# Reading a nanobody interface, substitution by substitution

A tryptophan near the start of the target's chain marks this binding site, alongside a patch of helices rich in phenylalanine. The target is a helix-turn-helix transcriptional regulator from Bacillales, possibly just one domain, and the binder is a nanobody. All structures and binding outcomes here are computed predictions, not measurements.

Target: MPLSVPIWNEGRVGSVLRLLLMMEFGTLINACRTRAGFSQEKLAEMLNRSRSCISKFEKNKKTVDAETFFRVLDLTNSKDILFSIASGVDFVTIAQQILQVTGVGG

Starting nanobody: QVQLVEYGGGSVQAGGYLRLSCVASGSIDNFLFTGWYRQAPGKERELVASIFLGGSTVYADSVKGRFTISRDNAKNTVYLQMNSLKPEDTAVYYCAALDLKKLSRRYWGQGTQVTVSS

A model of the two together, with the target as the first chain:
Amino acid sequence: MPLSVPIWNEGRVGSVLRLLLMMEFGTLINACRTRAGFSQEKLAEMLNRSRSCISKFEKNKKTVDAETFFRVLDLTNSKDILFSIASGVDFVTIAQQILQVTGVGG
Amino acid sequence: QVQLVEYGGGSVQAGGYLRLSCVASGSIDNFLFTGWYRQAPGKERELVASIFLGGSTVYADSVKGRFTISRDNAKNTVYLQMNSLKPEDTAVYYCAALDLKKLSRRYWGQGTQVTVSS
Repeated sequence: MPLSVPIWNEGRVGSVLRLLLMMEFGTLINACRTRAGFSQEKLAEMLNRSRSCISKFEKNKKTVDAETFFRVLDLTNSKDILFSIASGVDFVTIAQQILQVTGVGG
Repeated sequence: QVQLVEYGGGSVQAGGYLRLSCVASGSIDNFLFTGWYRQAPGKERELVASIFLGGSTVYADSVKGRFTISRDNAKNTVYLQMNSLKPEDTAVYYCAALDLKKLSRRYWGQGTQVTVSS
């Protein structure tokens, strides 16, 4: 496992690290929605879900399935972040870059 | 635990083509993505292309229009079709995947050499 290059080469594994990674999905959803200018209610309508469900996703109180995550990226025109994900950029860094570009984080 | 093995590397002339295969020992539906990376001598490893669960694909600008990533879930295999090869594509090509359920868990293949002659 000598992974000589990407930043996601930080190979620590444990329950605390897994919890932090789970929290990162919600941060990405919040950032993508905010950049697209959608309210939680608007995104919920587009996903055929309740606003409460979106709020729980964004707070990492409910696990987001992969299909829903990719639908959020499509609906928010945020497929550009997939290159960063595949390049090994951590999700928190991606979200901060998205929010800094829009000028306001939620 | 999961093993990735690359096949299909070799030497070709510029303008030629190769197809790389990355065979996983387990289901590729267990990965958030599977991707191809390359490392040329004296350079850092770089993303070439990746395919995500659900079918979305991304490509490095240097290979867009020439390379195509695809997958066959029944064979647990991800392919990289490389057309219009250039000497600048010469590198060791690696397959890697990110575990869907444990995003800190990453798998790398051993690499396959691609050499493109003028």

Numbering runs sequentially along each chain and follows no antibody scheme. Substitutions are always in the binder. Each mutant is built from and compared with the incumbent, the best design so far, and its substitutions carry forward only if it wins.

## S104N + R106E

In CDR3, S104 grazes target R12 and L21, while R106 lies against target W8 and hydrogen-bonds to its backbone. What do an amide and a charge reversal do?

Result: Predicted affinity is about unchanged, so the starting design stays. The binder shifts, N104 has no lasting contact, and E106 only brushes W8 and nearby residues. The lost hydrogen bond appears dispensable or compensated.

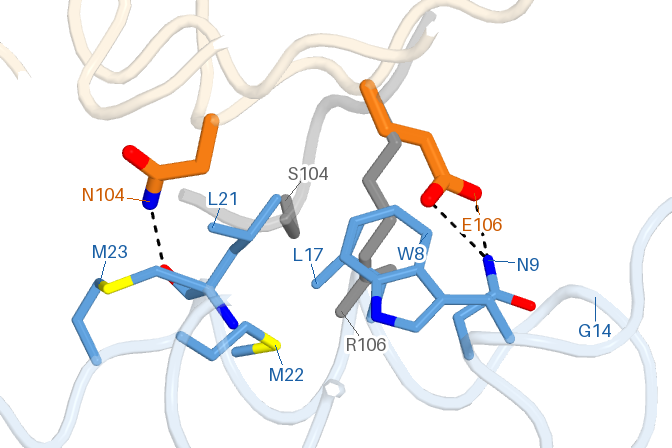
R106E and S104N near target W8 and L21, with the old binder overlaid on the new pose (old side chains gray, new orange, target blue). Only one of the repeated predictions is pictured each time, with dashes for its possible hydrogen bonds; the text counts only contacts that most of the models share.

## L32I + S50K + F52Y

Binder L32 touches target F70, S50 skims target A86, and F52 nestles among target F70, L82, I85 and A86. Is there room for a branched isomer, a charge and a hydroxyl?

Result: The mutant is predicted to bind far worse, with no reliable placement. Polar groups may be costly on this greasy surface, though no single substitution can be blamed.

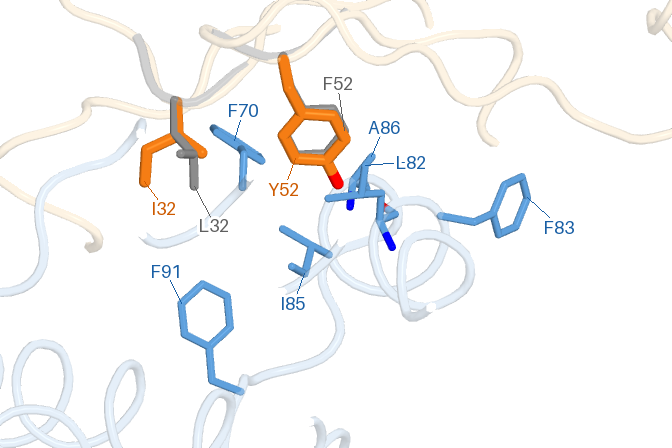
F52Y and L32I overlaid on the earlier pose, near target F70, L82 and I85.

## L32F + V58I + L103F

Binder L32 meets target F70, V58 meets target L82 and F83, and L103 meets target L21, F25 and F91. Does enlarging all three help?

Result: The modelled interaction gets weaker. F32 adds target F25, F69 and I85, and I58 keeps its partners, but F103 disengages. As the binder moves, F52 loses target I85, so the added bulk may disrupt existing packing.

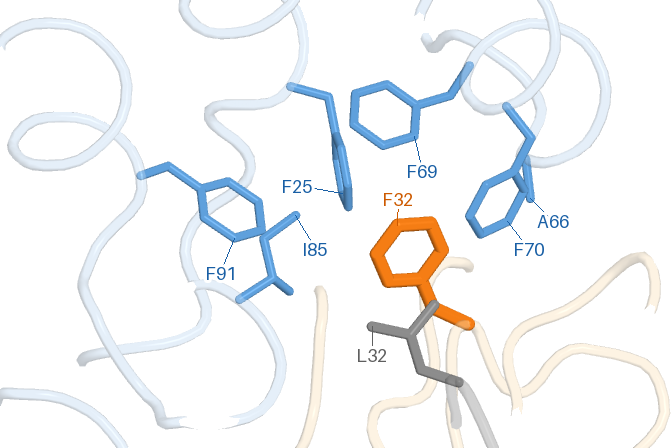
L32F beside target F25, F69, F70 and I85.

## L53I + L100M

L53 in CDR2 only grazes target A66 and F70, and L100 in CDR3 grazes the same A66. What happens when both leucines change shape?

Result: Predicted affinity increases, making this the incumbent. I53 settles against A66 and F70, while M100 reaches target F25 and A66. Closer nonpolar packing probably outweighs the contacts that binder L103 and W108 lose in the shifted pose.

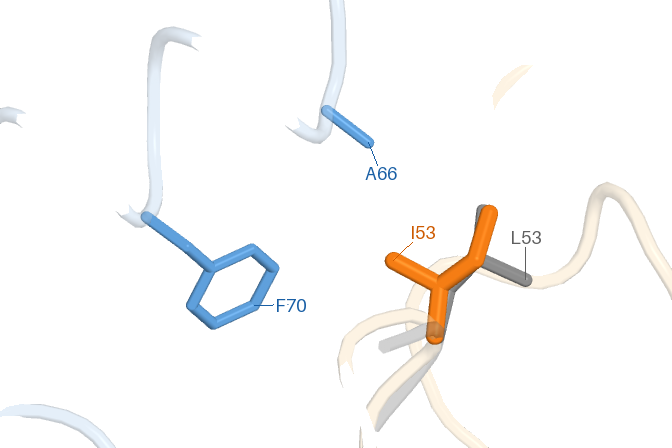
L53I beside target A66 and F70.

## L32I + F52D + Y59F

Binder L32 now touches target F25 and F70, F52 occupies its hydrophobic patch, and Y59 skims target F83. Can the patch take an acid, alongside two conservative substitutions?

Result: The modelled interaction gets much weaker, and no dependable pose emerges. Burying aspartate's charge is the likeliest cost.

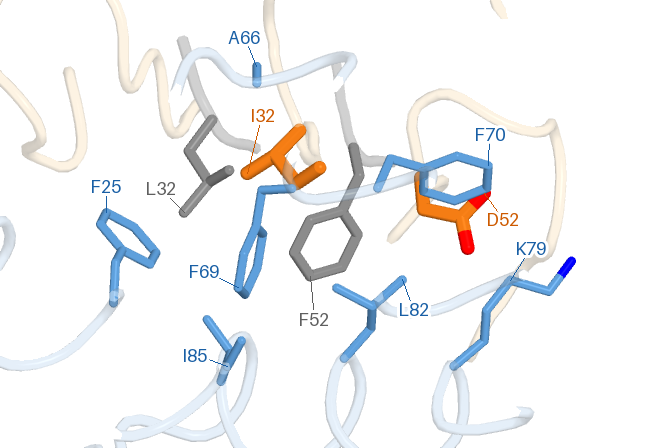
L32I and F52D near target F25, F70, L82 and I85.

## L32S + I53L

Binder L32 rests on target F25 and F70, and I53 on target A66 and F70. How do a small polar residue and a restored leucine fare?

Result: The pair is predicted to destabilize the complex greatly. The binder moves, S32 holds nothing, and L53 keeps only F70. Both substitutions plausibly leave nonpolar surface uncovered.

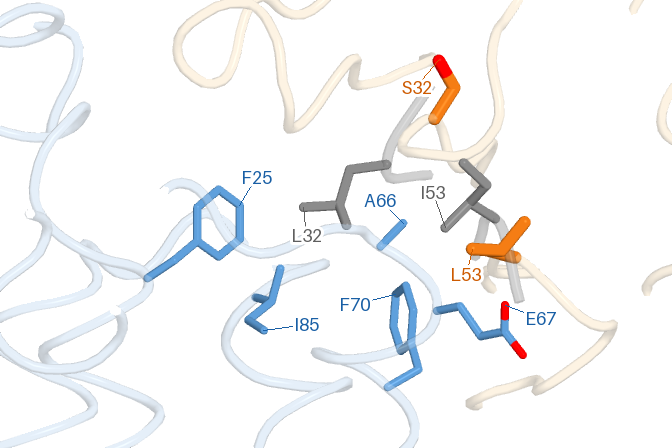
I53L and L32S near target F25, A66 and F70.

## F52L + Y59R + R106Y

Binder F52 spans target F70, L82, I85 and A86, Y59 skims target F83, and R106 leans on target W8. Can leucine stand in for the ring while the other two trade residue types?

Result: Predicted affinity decreases sharply. In a rearranged interface, L52 touches only target L82 and F83, R59 is free, and Y106 moves to target I7 and M23. Hydrophobicity alone may not suffice at 52.

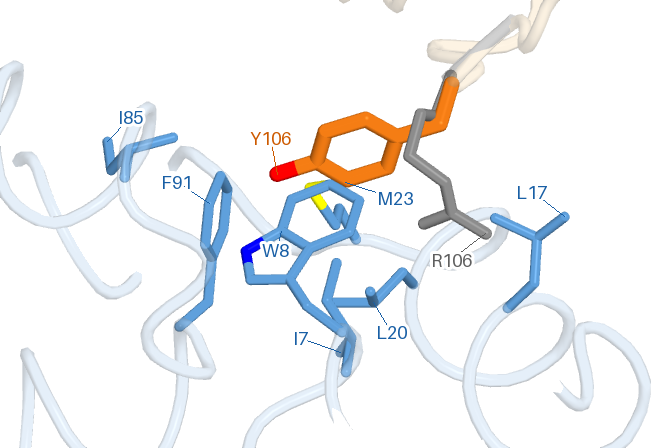
R106Y near target I7, W8 and M23, with the old binder overlaid on the new pose.

## F52N + L98G

Binder F52 covers the patch around target F70, and L98 contacts target W8 and M23. What follows from an amide at one and no side chain at the other?

Result: This mutant is predicted to bind much worse. N52 keeps F70 and hydrogen-bonds to target D74, while G98 makes no lasting contact. The new bond apparently cannot repay the lost packing.

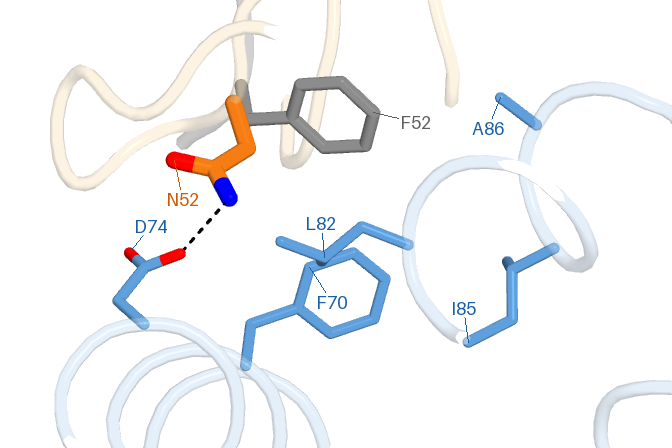
F52N among target F70, D74, L82 and I85.

## F52H + M100Q

Binder F52 sits by target F70 and I85, and M100 by target F25 and A66. Will polar residues of similar shape serve?

Result: The modelled interaction gets far weaker, leaving no trustworthy pose. Histidine and glutamine give up water at a cost that these nonpolar partners probably cannot offset.

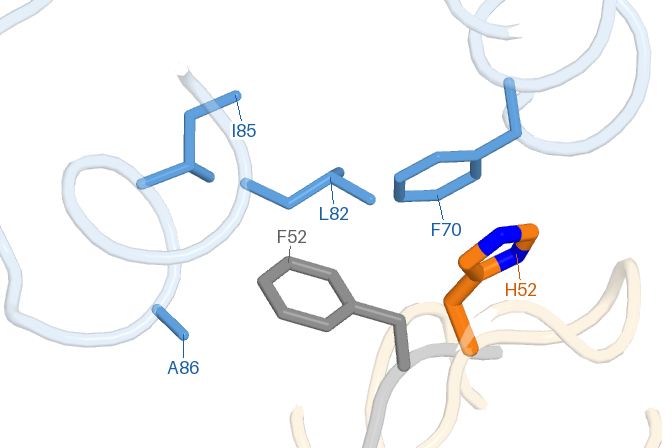
F52H near target F70, L82, I85 and A86.

## F52E + S104L

Binder F52 lies in the same patch, and S104 now touches target M23. What if one gains a charge and the other becomes greasier?

Result: A large decrease in affinity is predicted, and the binder's placement is uncertain. As with aspartate, an acid among hydrocarbons is the main suspect.

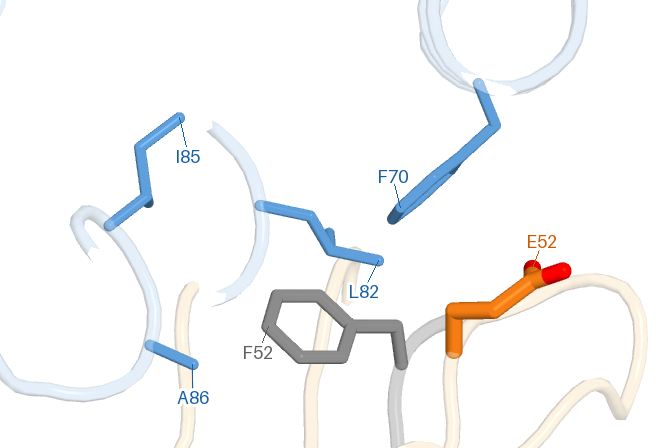
F52E near target F70, L82, I85 and A86.

## T34I + M100F + R106Q

Binder T34 has no lasting target contact, M100 touches target F25 and A66, and R106 lies on target W8. How do isoleucine, a ring and a neutral amide combine?

Result: They are predicted to stabilize the complex, giving a new incumbent. F100 adds target D65, Q106 stays on W8, and I34 remains out of contact. The binder shifts and L103 regains target F25 and F91. Broader packing may explain the gain, but the credit cannot be divided.

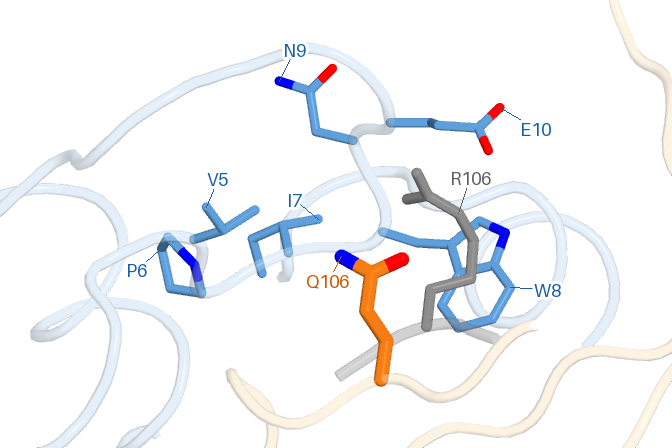
R106Q beside target I7, W8 and N9.

## L32Y + S56G

Binder L32 contacts target F70, while S56 brushes target K79 and L82. Does growing one and trimming the other pay?

Result: Predicted affinity decreases steeply. Y32 lies against target F25 and A66 instead, and G56 is out of contact. Binder F33 loses target I85, and L103 loses target F25 and F91, suggesting that tyrosine crowds its neighbours.

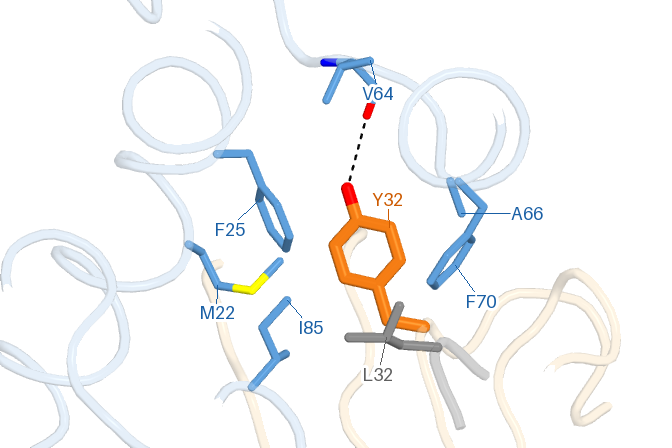
L32Y near target F25, A66 and F70.

## F100L + R105K

Binder F100 touches target F25, D65 and A66, whereas R105 has no regular partner. What do leucine and lysine change?

Result: The mutant is predicted to bind worse. Neither new residue holds the target, and binder I53 loses A66. Leucine probably lacks the reach needed at 100.

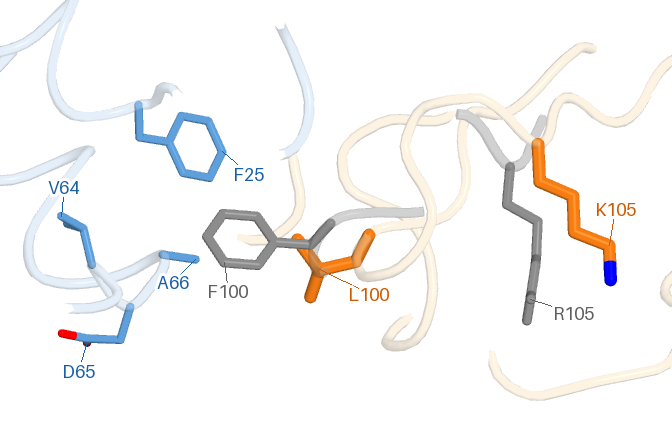
F100L and R105K, with target F25, V64, D65 and A66.

## F100L + K102S + Q106R

Binder F100 still rests by target F25 and A66, K102 is unengaged, and Q106 touches target W8. Does leucine behave differently in this company?

Result: The modelled interaction gets weaker. L100 again disengages, S102 grazes target R18, and R106 leaves W8 to skim target E10 and G88. The repeat points toward F100L, without isolating it.

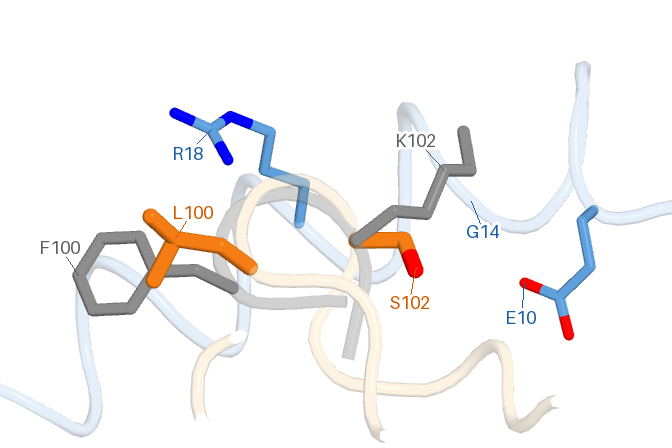
F100L and K102S with target E10, G14 and R18, the old binder overlaid on the new pose.

## F52W + S104Y

Binder F52 meets target F70, L82, I85 and A86, while S104 skims target L19 and M22. Do two large aromatics fit?

Result: They are predicted to destabilize the complex. W52 keeps its partners except A86, and Y104 reaches target F25. However, the binder shifts, and F33, L98 and L103 lose contacts. Tryptophan seems chemically suitable but perhaps oversized.

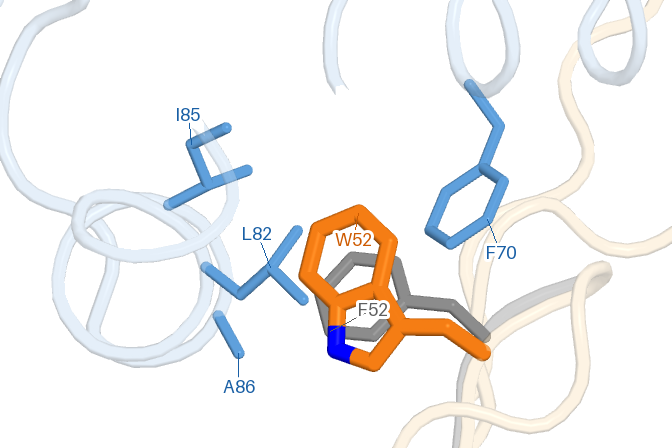
F52W among target F70, L82, I85 and A86.

## F100M + L103Y

Binder F100 contacts target F25, D65 and A66, and L103 contacts target F25 and F91. What happens when methionine returns and 103 becomes aromatic?

Result: Predicted affinity increases, and this mutant becomes the incumbent. M100 lies among target F25, V64, A66 and F69, while Y103 has no lasting contact. Binder L32 trades target F70 for A66 and F69. Flexible methionine may fit the shifted pose better, though Y103 could contribute indirectly.

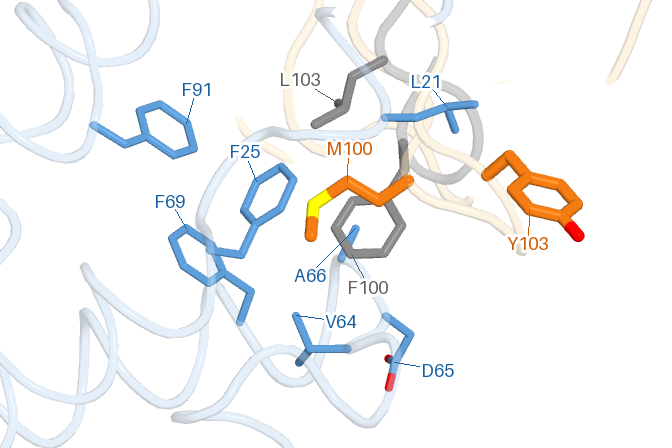
F100M and L103Y near target F25, V64, A66 and F69.

## What this target wants

The best design carries T34I + L53I + L100M + L103Y + R106Q. It is predicted to bind far better than the start, with a confidently modelled interface.

Final nanobody: QVQLVEYGGGSVQAGGYLRLSCVASGSIDNFLFIGWYRQAPGKERELVASIFIGGSTVYADSVKGRFTISRDNAKNTVYLQMNSLKPEDTAVYYCAALDMKKYSRQYWGQGTQVTVSS

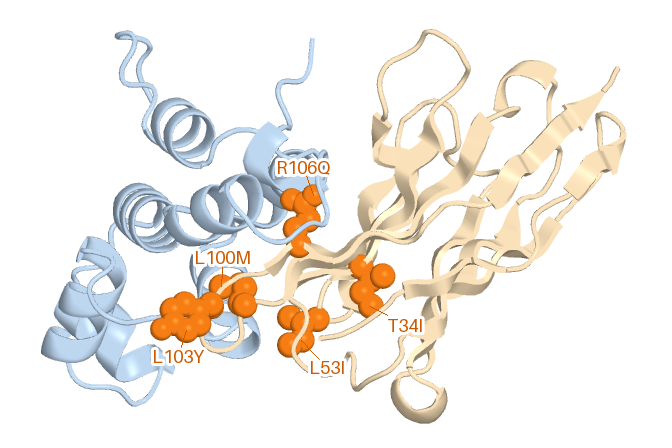
The final complex, with the target pale blue, the binder pale orange and side chains that differ from the start as orange spheres.

The predictions favor closely fitted nonpolar side chains. Binder F52 sits among target F70, L82, I85 and A86, with L32 and I53 covering neighbouring surface around target A66. Position 100 suits methionine or phenylalanine, which reach target F25 more consistently than leucine.

Binder F33, L47 and V58 extend the packing along target L82 to S87, and Q106 and W108 rest against target W8. Hydrogen bonds join binder Y37 to the target A86 backbone, Q106 to the target W8 backbone, and S56 to target K79.

The predictions argue against polar or charged residues at 52, and against resizing 32 or 52. Every mutant altering either position loses, although always with other substitutions present.